# Designing a minibinder against a LuxR-family regulator

The target is a LuxR-family regulatory protein from Pragia fontium, or possibly one domain of it.

Target sequence: MGCITWHSPQNASPPVSFTTSVVNSAMPQLIRPTTSKVFKNGAFDLLEKPVEAKILIDTIHNALALSEHRAQYQQKNQTLRTKFSRLTVREKQILHLVLAGYTNKMTGDKLYLALRTVEIHRHNMMKKMDSDSPVQLAQQLSRYPEFNELFLIP

Starting binder, 94 residues: DEDEELDENLNDLIINFEEEMKDMSEEEIEDLAEELGEAKEILAGLKRYKKMFKKGMSKGEKKAAKDFISPARKLYIKIIEKRRARKARKAAQQ

Modelled complex:
């Protein structure tokens, strides 16, 4: 059951800002030392040190949030890979030039394609990528390093 | 896949030759007479391969069609570059 989706305010320790602020203020020279220490010592330290129990709870919440972020990142990445895999060789060439800012005329000149052909391939590419504009397409692809080669100057 | 790429290349080249030959001046036609004769033969060949593709091609027929793409593309590029050079010369004279 997705307890992460049910991260209600009740899962937070008592006023979260107080607990977090006190810990960070009390140990300025040790940036997050307690997260490493808490993981080493397990549950036994929590019973004897109430301040460290709150640090452990905050550490667990941060780890769950990070895990959810990683899962969403991977899901979006997989969706984009699937769309990209549906492109023909020509459509991938068009995509590269679109991201480089080429007009349809410039694309036809570079690829030795009639303007009408460029328009057709670009339309089909944008449809397969499910994108409304070159800017939106660039934003989607730039989030994932595996597509970085598409942004290199042709 | 290889079949999709072949179909795409045949379609692109057919459109390339048709669109390029569509609006040539009499001067360009005369200047490119030899190339245009070759282009008509190549266009006819491309259209024959496209018809064969629609009917289904054997592996040997697919190889023949793929081998036809490179010289067809080379002729198209030759025509384009000659036309671009002509346009550049006329623009420089103005």
């Amino acid at each position: 059951m997705g307890c992460i989706t049910w991260h209600s305010p009740q899962n937070a320790s008592p006023p979260v800002s107080f607990t977090t602020s006190v810990v960070n203020s009390a140990m300025p020279q040790l940036i997050r030392p307690t997260t490493s220490k808490v993981f080493k010592n397990g549950a036994f330290d929590l019973l004897e040190k109430p301040v460290e129990a709150k640090i452990l709870i905050d550490t667990i919440h941060n780890a769950l949030a990070l895990s959810e972020h990683r899962a969403q990142y991977q899901q979006k990445n997989q969706t984009l890979r699937t769309k990209f895999s549906r492109l023909t060789v020509r459509e991938k060439q068009i995509l590269h030039l679109v991201l480089a800012g080429y007009t349809n005329k410039m694309t036809g000149d570079k690829l030795y394609l009639a303007l009408r052909t460029v328009e057709i391939h670009r339309h089909n590419m944008m449809k397969k990528m499910d994108s409304d504009s070159p800017v939106q397409l660039a934003q989607q692809l730039s989030r994932y390093p595996e597509f970085n080669e598409l942004f290199l100057i042709p | 896949d290889e079949d999709e790429e072949l179909d795409e290349n045949l379609n692109d080249l057919i459109i390339n030759f048709e669109e390029e030959m569509k609006d040539m001046s009499e001067e360009e036609i005369e200047d490119l007479a030899e190339e245009l004769g070759e282009a008509k033969e190549i266009l006819a060949g491309l259209k024959r391969y496209k018809k064969m593709f629609k009917k289904g091609m054997s592996k040997g027929e697919k190889k023949a069609a793929k081998d036809f793409i490179s010289p067809a593309r080379k002729l198209y590029i030759k025509i384009i570059e000659k036309r671009r050079a002509r346009k550049a010369r006329k623009a420089a004279q103005q």

The site on the target is largely helical, including Arg90, Glu91, Arg116 and His121, with loops contributing Thr88, Tyr112, Leu113 and Ala114. The binder meets it with its first and third helices.

Everything said here about structures and binding comes from computed predictions, not from measurement. Each step edits the best design so far, called the parent sequence, and is compared with it.

## The first helix and its neighbours on the third

Does changing the binder's glutamate 8 to glutamine improve recognition of the target? Yes, predicted recognition improves. Glu8, on the first helix, hydrogen-bonds to the target's Thr88 and Arg90 backbone, but lies near the like charge of its Glu91. Gln8 gives up Arg90, keeps Thr88, still packs against His121 and now hydrogen-bonds to Glu91. The neutral amide probably turns a repulsion into an attraction.

Elsewhere, the binder's Glu4 gains a salt bridge to Lys128 while nearing Glu91, and its Glu5 settles against Thr88. Its Asn9 loses a hydrogen bond to Arg90, and its Glu19 stops packing on Ala114. Gln8 is carried forward.

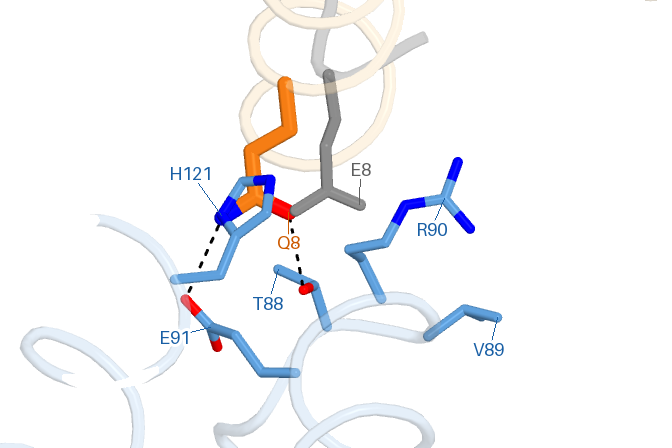
Glutamate 8 to glutamine beside the target's Thr88, Arg90, Glu91 and His121, with the old side chain gray, the new one orange and target residues blue. Here and below, any dashes link polar atoms that lie close in one sampled model; the discussion ignores those that don't recur across predictions.

What is the verdict on glutamine 8 to histidine together with arginine 73 to alanine: tighter, looser or the same binding? Far looser, by prediction. No reliable bound arrangement emerges. The edits replace the amide that bonds to the target's Thr88 and Glu91, and remove a third-helix positive charge near its Arg90. This step cannot separate their effects, and neither is kept.

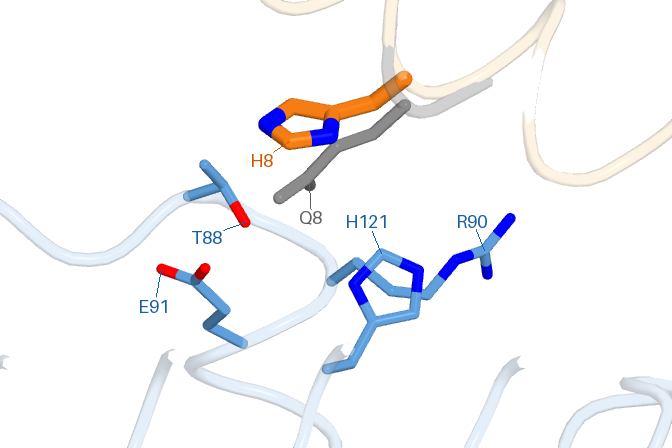
Glutamine 8 to histidine, with the target's Thr88, Arg90, Glu91 and His121.

Would you expect aspartate 12 to glutamate, with arginine 84 to phenylalanine, to destabilise the complex? Yes, it is likely to be greatly destabilised. In the parent sequence, Asp12 on the first helix forms a salt bridge with the target's Arg90, hydrogen-bonds to His121 and packs against Leu113 and Thr117. Arg84, on the third helix, pairs with the target's Asp109. Glutamate may be too long, and phenylalanine cannot form a salt bridge, but the variant's placement is too uncertain to blame either. Both are dropped.

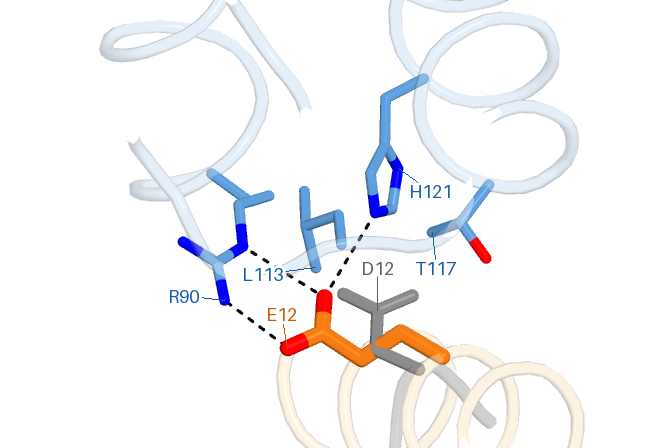
Aspartate 12 to glutamate, with the target's Arg90, Leu113, Thr117 and His121.

Does glutamate 19 to tyrosine improve recognition? No, predicted recognition worsens sharply, and the binder finds no dependable position. Glu19, further along the first helix, only grazes the target's Ala114 and Arg116, so its contacts hardly explain such a loss. A negative charge near Arg116 may help, or the ring may not fit. Glu19 stays.

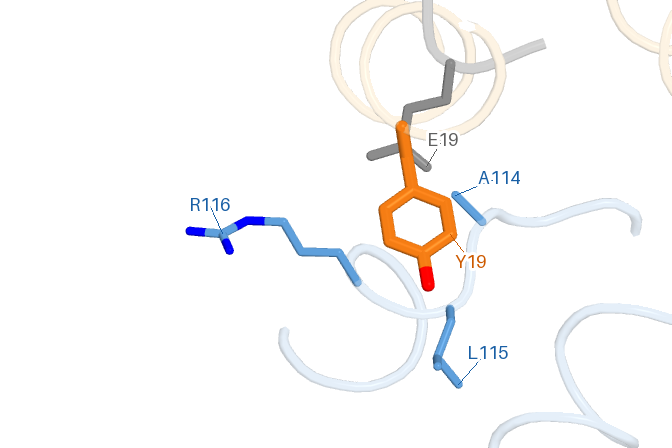
Glutamate 19 to tyrosine, with the target's Ala114, Leu115 and Arg116.

## The third helix at the target's Tyr112

Is binding tighter, looser or the same with isoleucine 77 to valine and glutamate 81 to tryptophan? Looser, in the model. Both original side chains pack against the target's Tyr112, and Glu81 also hydrogen-bonds to it. The smaller Val77 still packs there, while Trp81 makes a hydrogen bond but loses the packing. A poorer fit around the ring is plausible, though either edit could be responsible. The parent sequence stands.

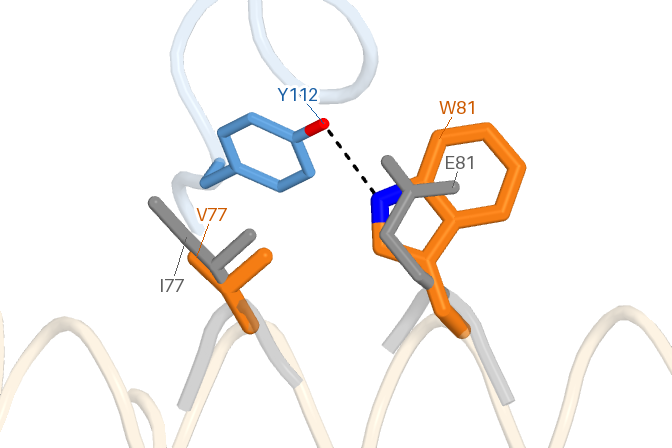
Isoleucine 77 to valine and glutamate 81 to tryptophan, with the target's Tyr112.

Should tyrosine 76 to arginine destabilise the complex? Yes, severe destabilisation is expected. The binder's Tyr76 packs against the target's Tyr112, whereas Arg76 hydrogen-bonds to that residue's backbone instead. The binder's Asn16 meanwhile loses its own bond to the same backbone. A flexible, charged side chain seems a poor substitute for an aromatic surface here, and Tyr76 is retained.

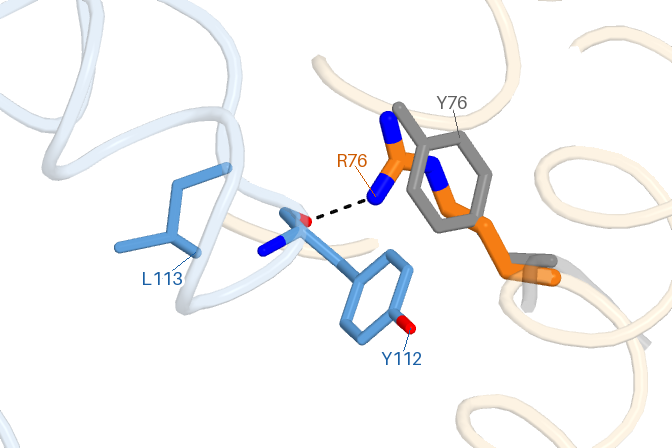
Tyrosine 76 to arginine, with the target's Tyr112 and Leu113.

## Around the target's Arg90

Is the target better recognised after aspartate 12 to asparagine? No, recognition is predicted to be much worse, with no trustworthy model of the complex. Asparagine is nearly the size of aspartate but has no charge, so it cannot keep the salt bridge to the target's Arg90 and may bond differently to His121. Charge therefore seems to matter, although the earlier glutamate variant leaves open whether charge alone is enough. Asp12 stays.

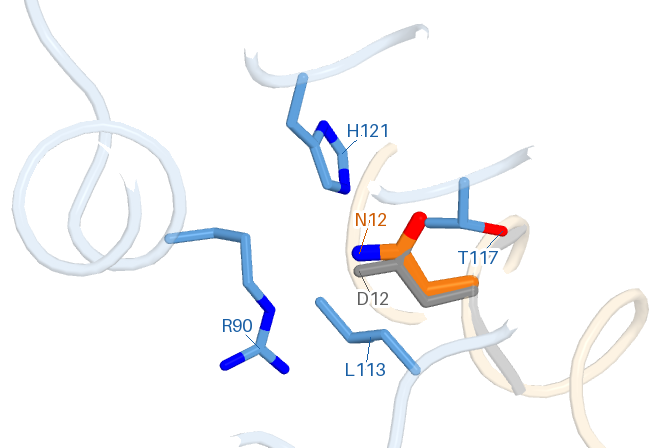
Aspartate 12 to asparagine, laid onto the parent's pose, with the target's Arg90, Leu113, Thr117 and His121.

How do you judge aspartate 1 to serine with asparagine 9 to aspartate: tighter, looser or unchanged? Tighter, as modelled. The binder's residue 1, in a loop at the start of the chain, makes no lasting target contact in either form. Residue 9, on the first helix, just brushes the target's Arg90 before and after. A negative charge near that arginine could help, but the contacts do not show why the design gains, and neither edit can claim the credit alone. Both enter the parent sequence.

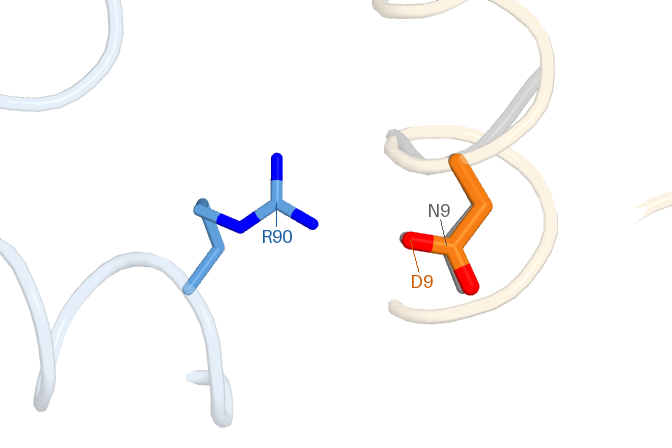
Asparagine 9 to aspartate, with the target's Arg90.

## Packing beside the target's loops

Would isoleucine 77 to leucine make the complex less stable? Yes, it is likely destabilised. Both side chains pack against the target's Tyr112, so the contacts offer no explanation. The two are equal in size and similarly hydrophobic but branch at different points, which suggests that exact shape counts. Ile77 is kept.

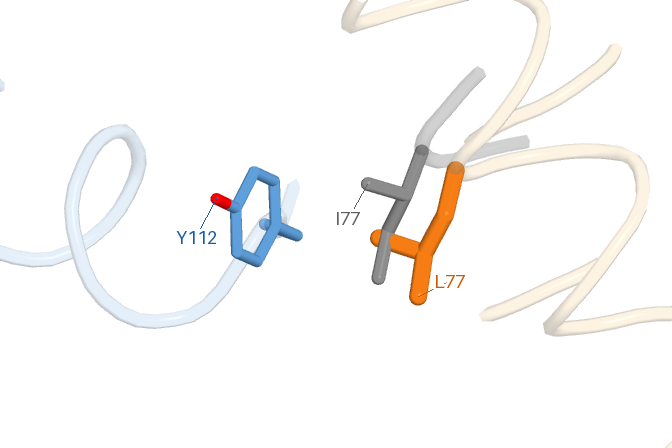
Isoleucine 77 to leucine, with the target's Tyr112.

Does glutamate 5 to leucine give better recognition? No, computed recognition falls steeply, and no convincing bound position is found. Glu5, early in the first helix, packs against the target's Thr88 and Val89 and hydrogen-bonds to the Val89 backbone. Leucine's side chain cannot make that bond, which may be why it fares badly. The edit is discarded.

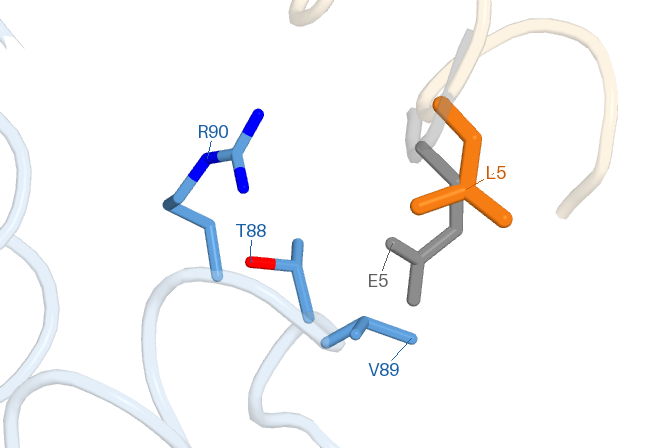
Glutamate 5 to leucine, with the target's Thr88, Val89 and Arg90.

What about arginine 73 to tryptophan: tighter, looser or the same? Tighter, by prediction. The binder's Arg73 puts a positive charge close to the target's Arg90. Trp73 is neutral and lightly touches Arg90, Tyr112 and Leu113. Relief of repulsion is a reasonable inference, perhaps helped by the broad ring. Alanine also removed the charge, but its companion edit obscured any effect. Trp73 is carried forward.

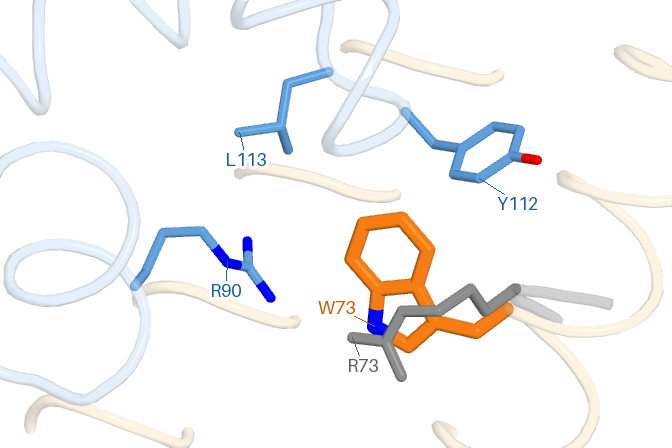
Arginine 73 to tryptophan, with the target's Arg90, Tyr112 and Leu113.

## The first helix at the target's Thr88

Would you expect glutamine 8 to histidine, on its own, to destabilise the complex? Yes, the predicted loss of stability is large. His8 keeps the hydrogen bond to the target's Thr88 and the packing on His121, but only rests against Glu91 where Gln8 bonds to it. The rigid ring probably cannot reach both partners as the flexible amide does. Histidine could thus account for the earlier result with Ala73. Gln8 remains.

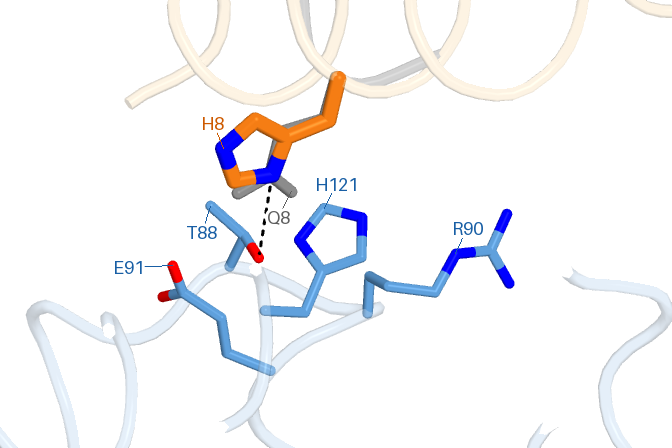
Glutamine 8 to histidine, with the target's Thr88, Arg90, Glu91 and His121.

Does glutamate 5 to asparagine improve recognition? No, predicted recognition is essentially unaffected. Like Glu5, Asn5 packs against the target's Thr88 and Val89 and hydrogen-bonds to the Val89 backbone. Set beside leucine, this suggests that the position needs a hydrogen-bonding group more than a charge. With no gain, the parent sequence keeps Glu5.

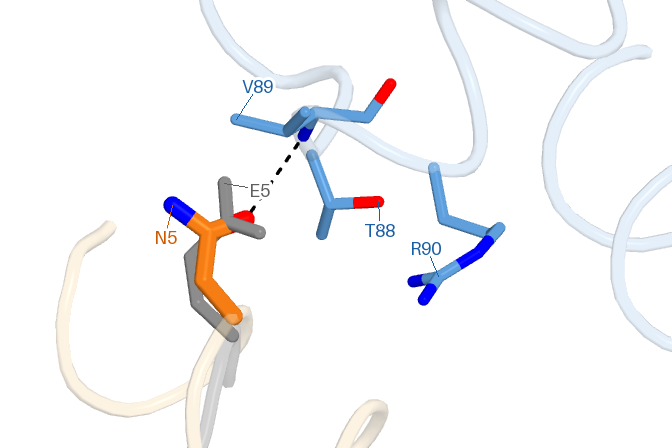
Glutamate 5 to asparagine, with the target's Thr88, Val89 and Arg90.

## Side chains facing the target's Tyr112 ring

Your verdict on isoleucine 77 to tyrosine: tighter, looser or no different? Looser, in the computed complex. Tyr77 packs against the target's Tyr112 just as Ile77 does, so again the contacts do not explain the change. Neither leucine nor this larger ring matches isoleucine, whose shape apparently suits the space. Ile77 stays.

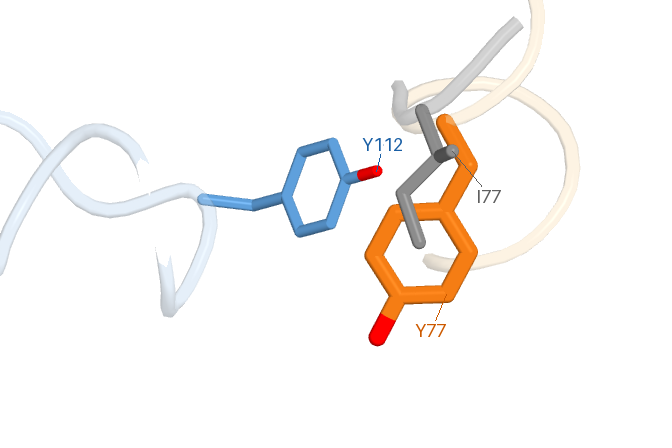
Isoleucine 77 to tyrosine, with the target's Tyr112.

Is glutamate 81 to tyrosine likely to destabilise the complex? Yes, stability is predicted to drop. Glu81 both hydrogen-bonds to and packs against the target's Tyr112, while Tyr81 makes no consistent target contact. Tryptophan also lost the packing, so bulky rings seem less able than glutamate to lie against this residue. Glu81 is retained.

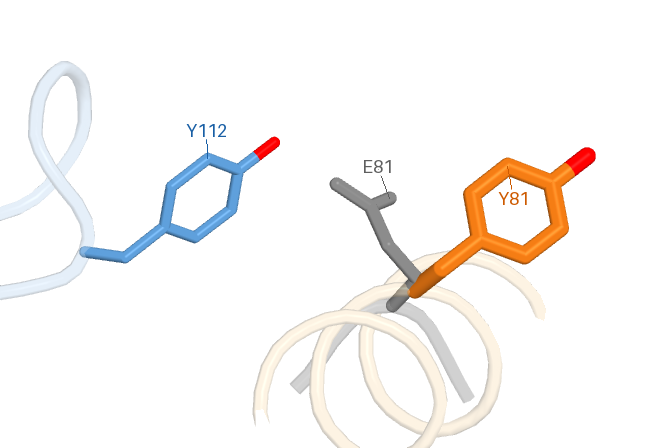
Glutamate 81 to tyrosine, with the target's Tyr112.

## Across the middle of the site

Do glutamine 8 to threonine and tryptophan 73 to glutamate improve recognition? No, modelled recognition is far worse. The shorter Thr8 loses the bonds to the target's Thr88 and Glu91 and only skims Arg90 and His121. Glu73 gives up tryptophan's light contacts and holds on to nothing.

The binder's Glu4 also leaves Lys128 and Glu91, and its Glu5 stops packing on Thr88, while its Asn16 and Glu19 gain packing on Leu113 and Ala114 respectively. The start of the first helix appears to loosen, but the cost cannot be divided between the edits. Neither is kept.

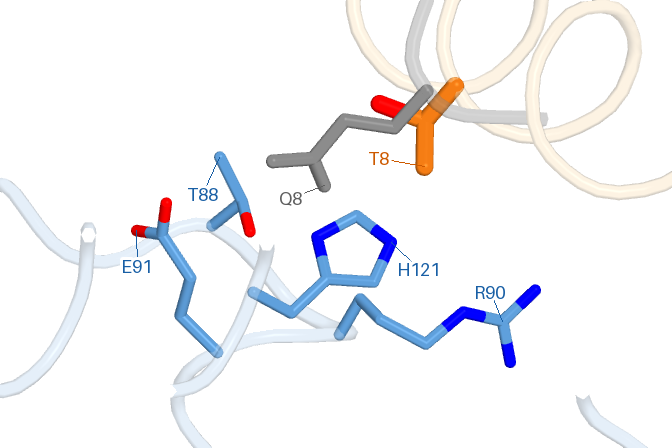
Glutamine 8 to threonine, with the target's Thr88, Arg90, Glu91 and His121.

Would aspartate 9 to tryptophan with asparagine 16 to isoleucine destabilise the complex? Yes, it is likely to be badly destabilised, and the binder cannot be placed with any certainty. In this parent sequence, Asp9 forms a salt bridge with the target's Arg90, and Asn16 hydrogen-bonds to the backbone of Tyr112 and Ala114. Neither hydrophobic replacement can reproduce its predecessor's interactions, so either or both may be responsible. The edits are dropped.

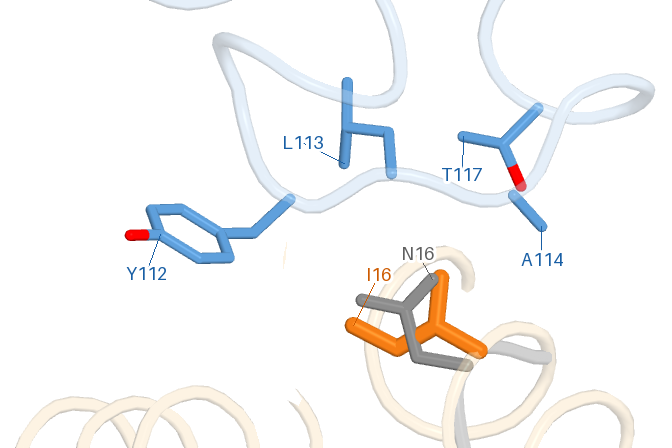
Asparagine 16 to isoleucine, laid onto the parent's pose, with the target's Tyr112, Leu113, Ala114 and Thr117.

## What this target wants from a binder

The best design carries aspartate 1 to serine, glutamate 8 to glutamine, asparagine 9 to aspartate and arginine 73 to tryptophan. It is predicted to bind far better than the starting binder, with a confidently modelled interface.

Final sequence: SEDEELDQDLNDLIINFEEEMKDMSEEEIEDLAEELGEAKEILAGLKRYKKMFKKGMSKGEKKAAKDFISPAWKLYIKIIEKRRARKARKAAQQ

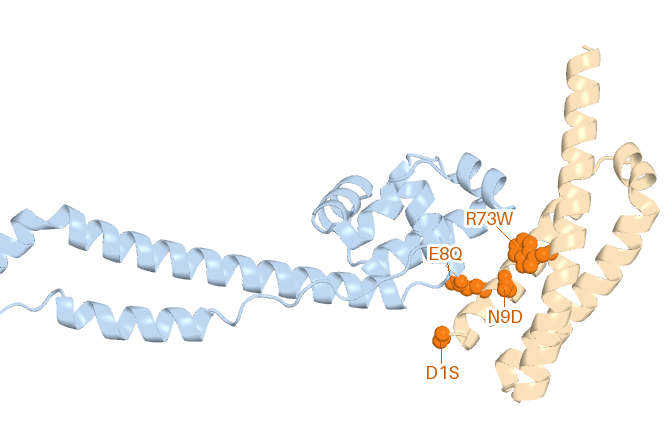
The final complex, with the target pale blue, the binder pale orange and side chains that differ from the start as orange spheres.

On the binder's first helix, the predictions favor precisely placed polar side chains. Position 5 takes glutamate or asparagine to bond with the target's Val89 backbone, and Gln8 links its Thr88 and Glu91. Asp12 pairs with Arg90, as does Asp9, whose separate benefit is untested. Asn16 bonds to the target's loop backbone, and Glu4 and Glu19 pair with its Lys128 and Arg116.

On the third helix, the predictions favor a close fit around the target's Tyr112, supplied by Tyr76, Ile77, Ile80, Glu81 and Arg84, with neutral Trp73 nearby.

They argue against like charges facing the target's Glu91 or Arg90. On the binder, they also disfavor histidine at 8, removing the charge at 12, arginine at 76, substitutes for Ile77, and hydrophobic or aromatic replacements for the glutamates at 5, 19 and 81.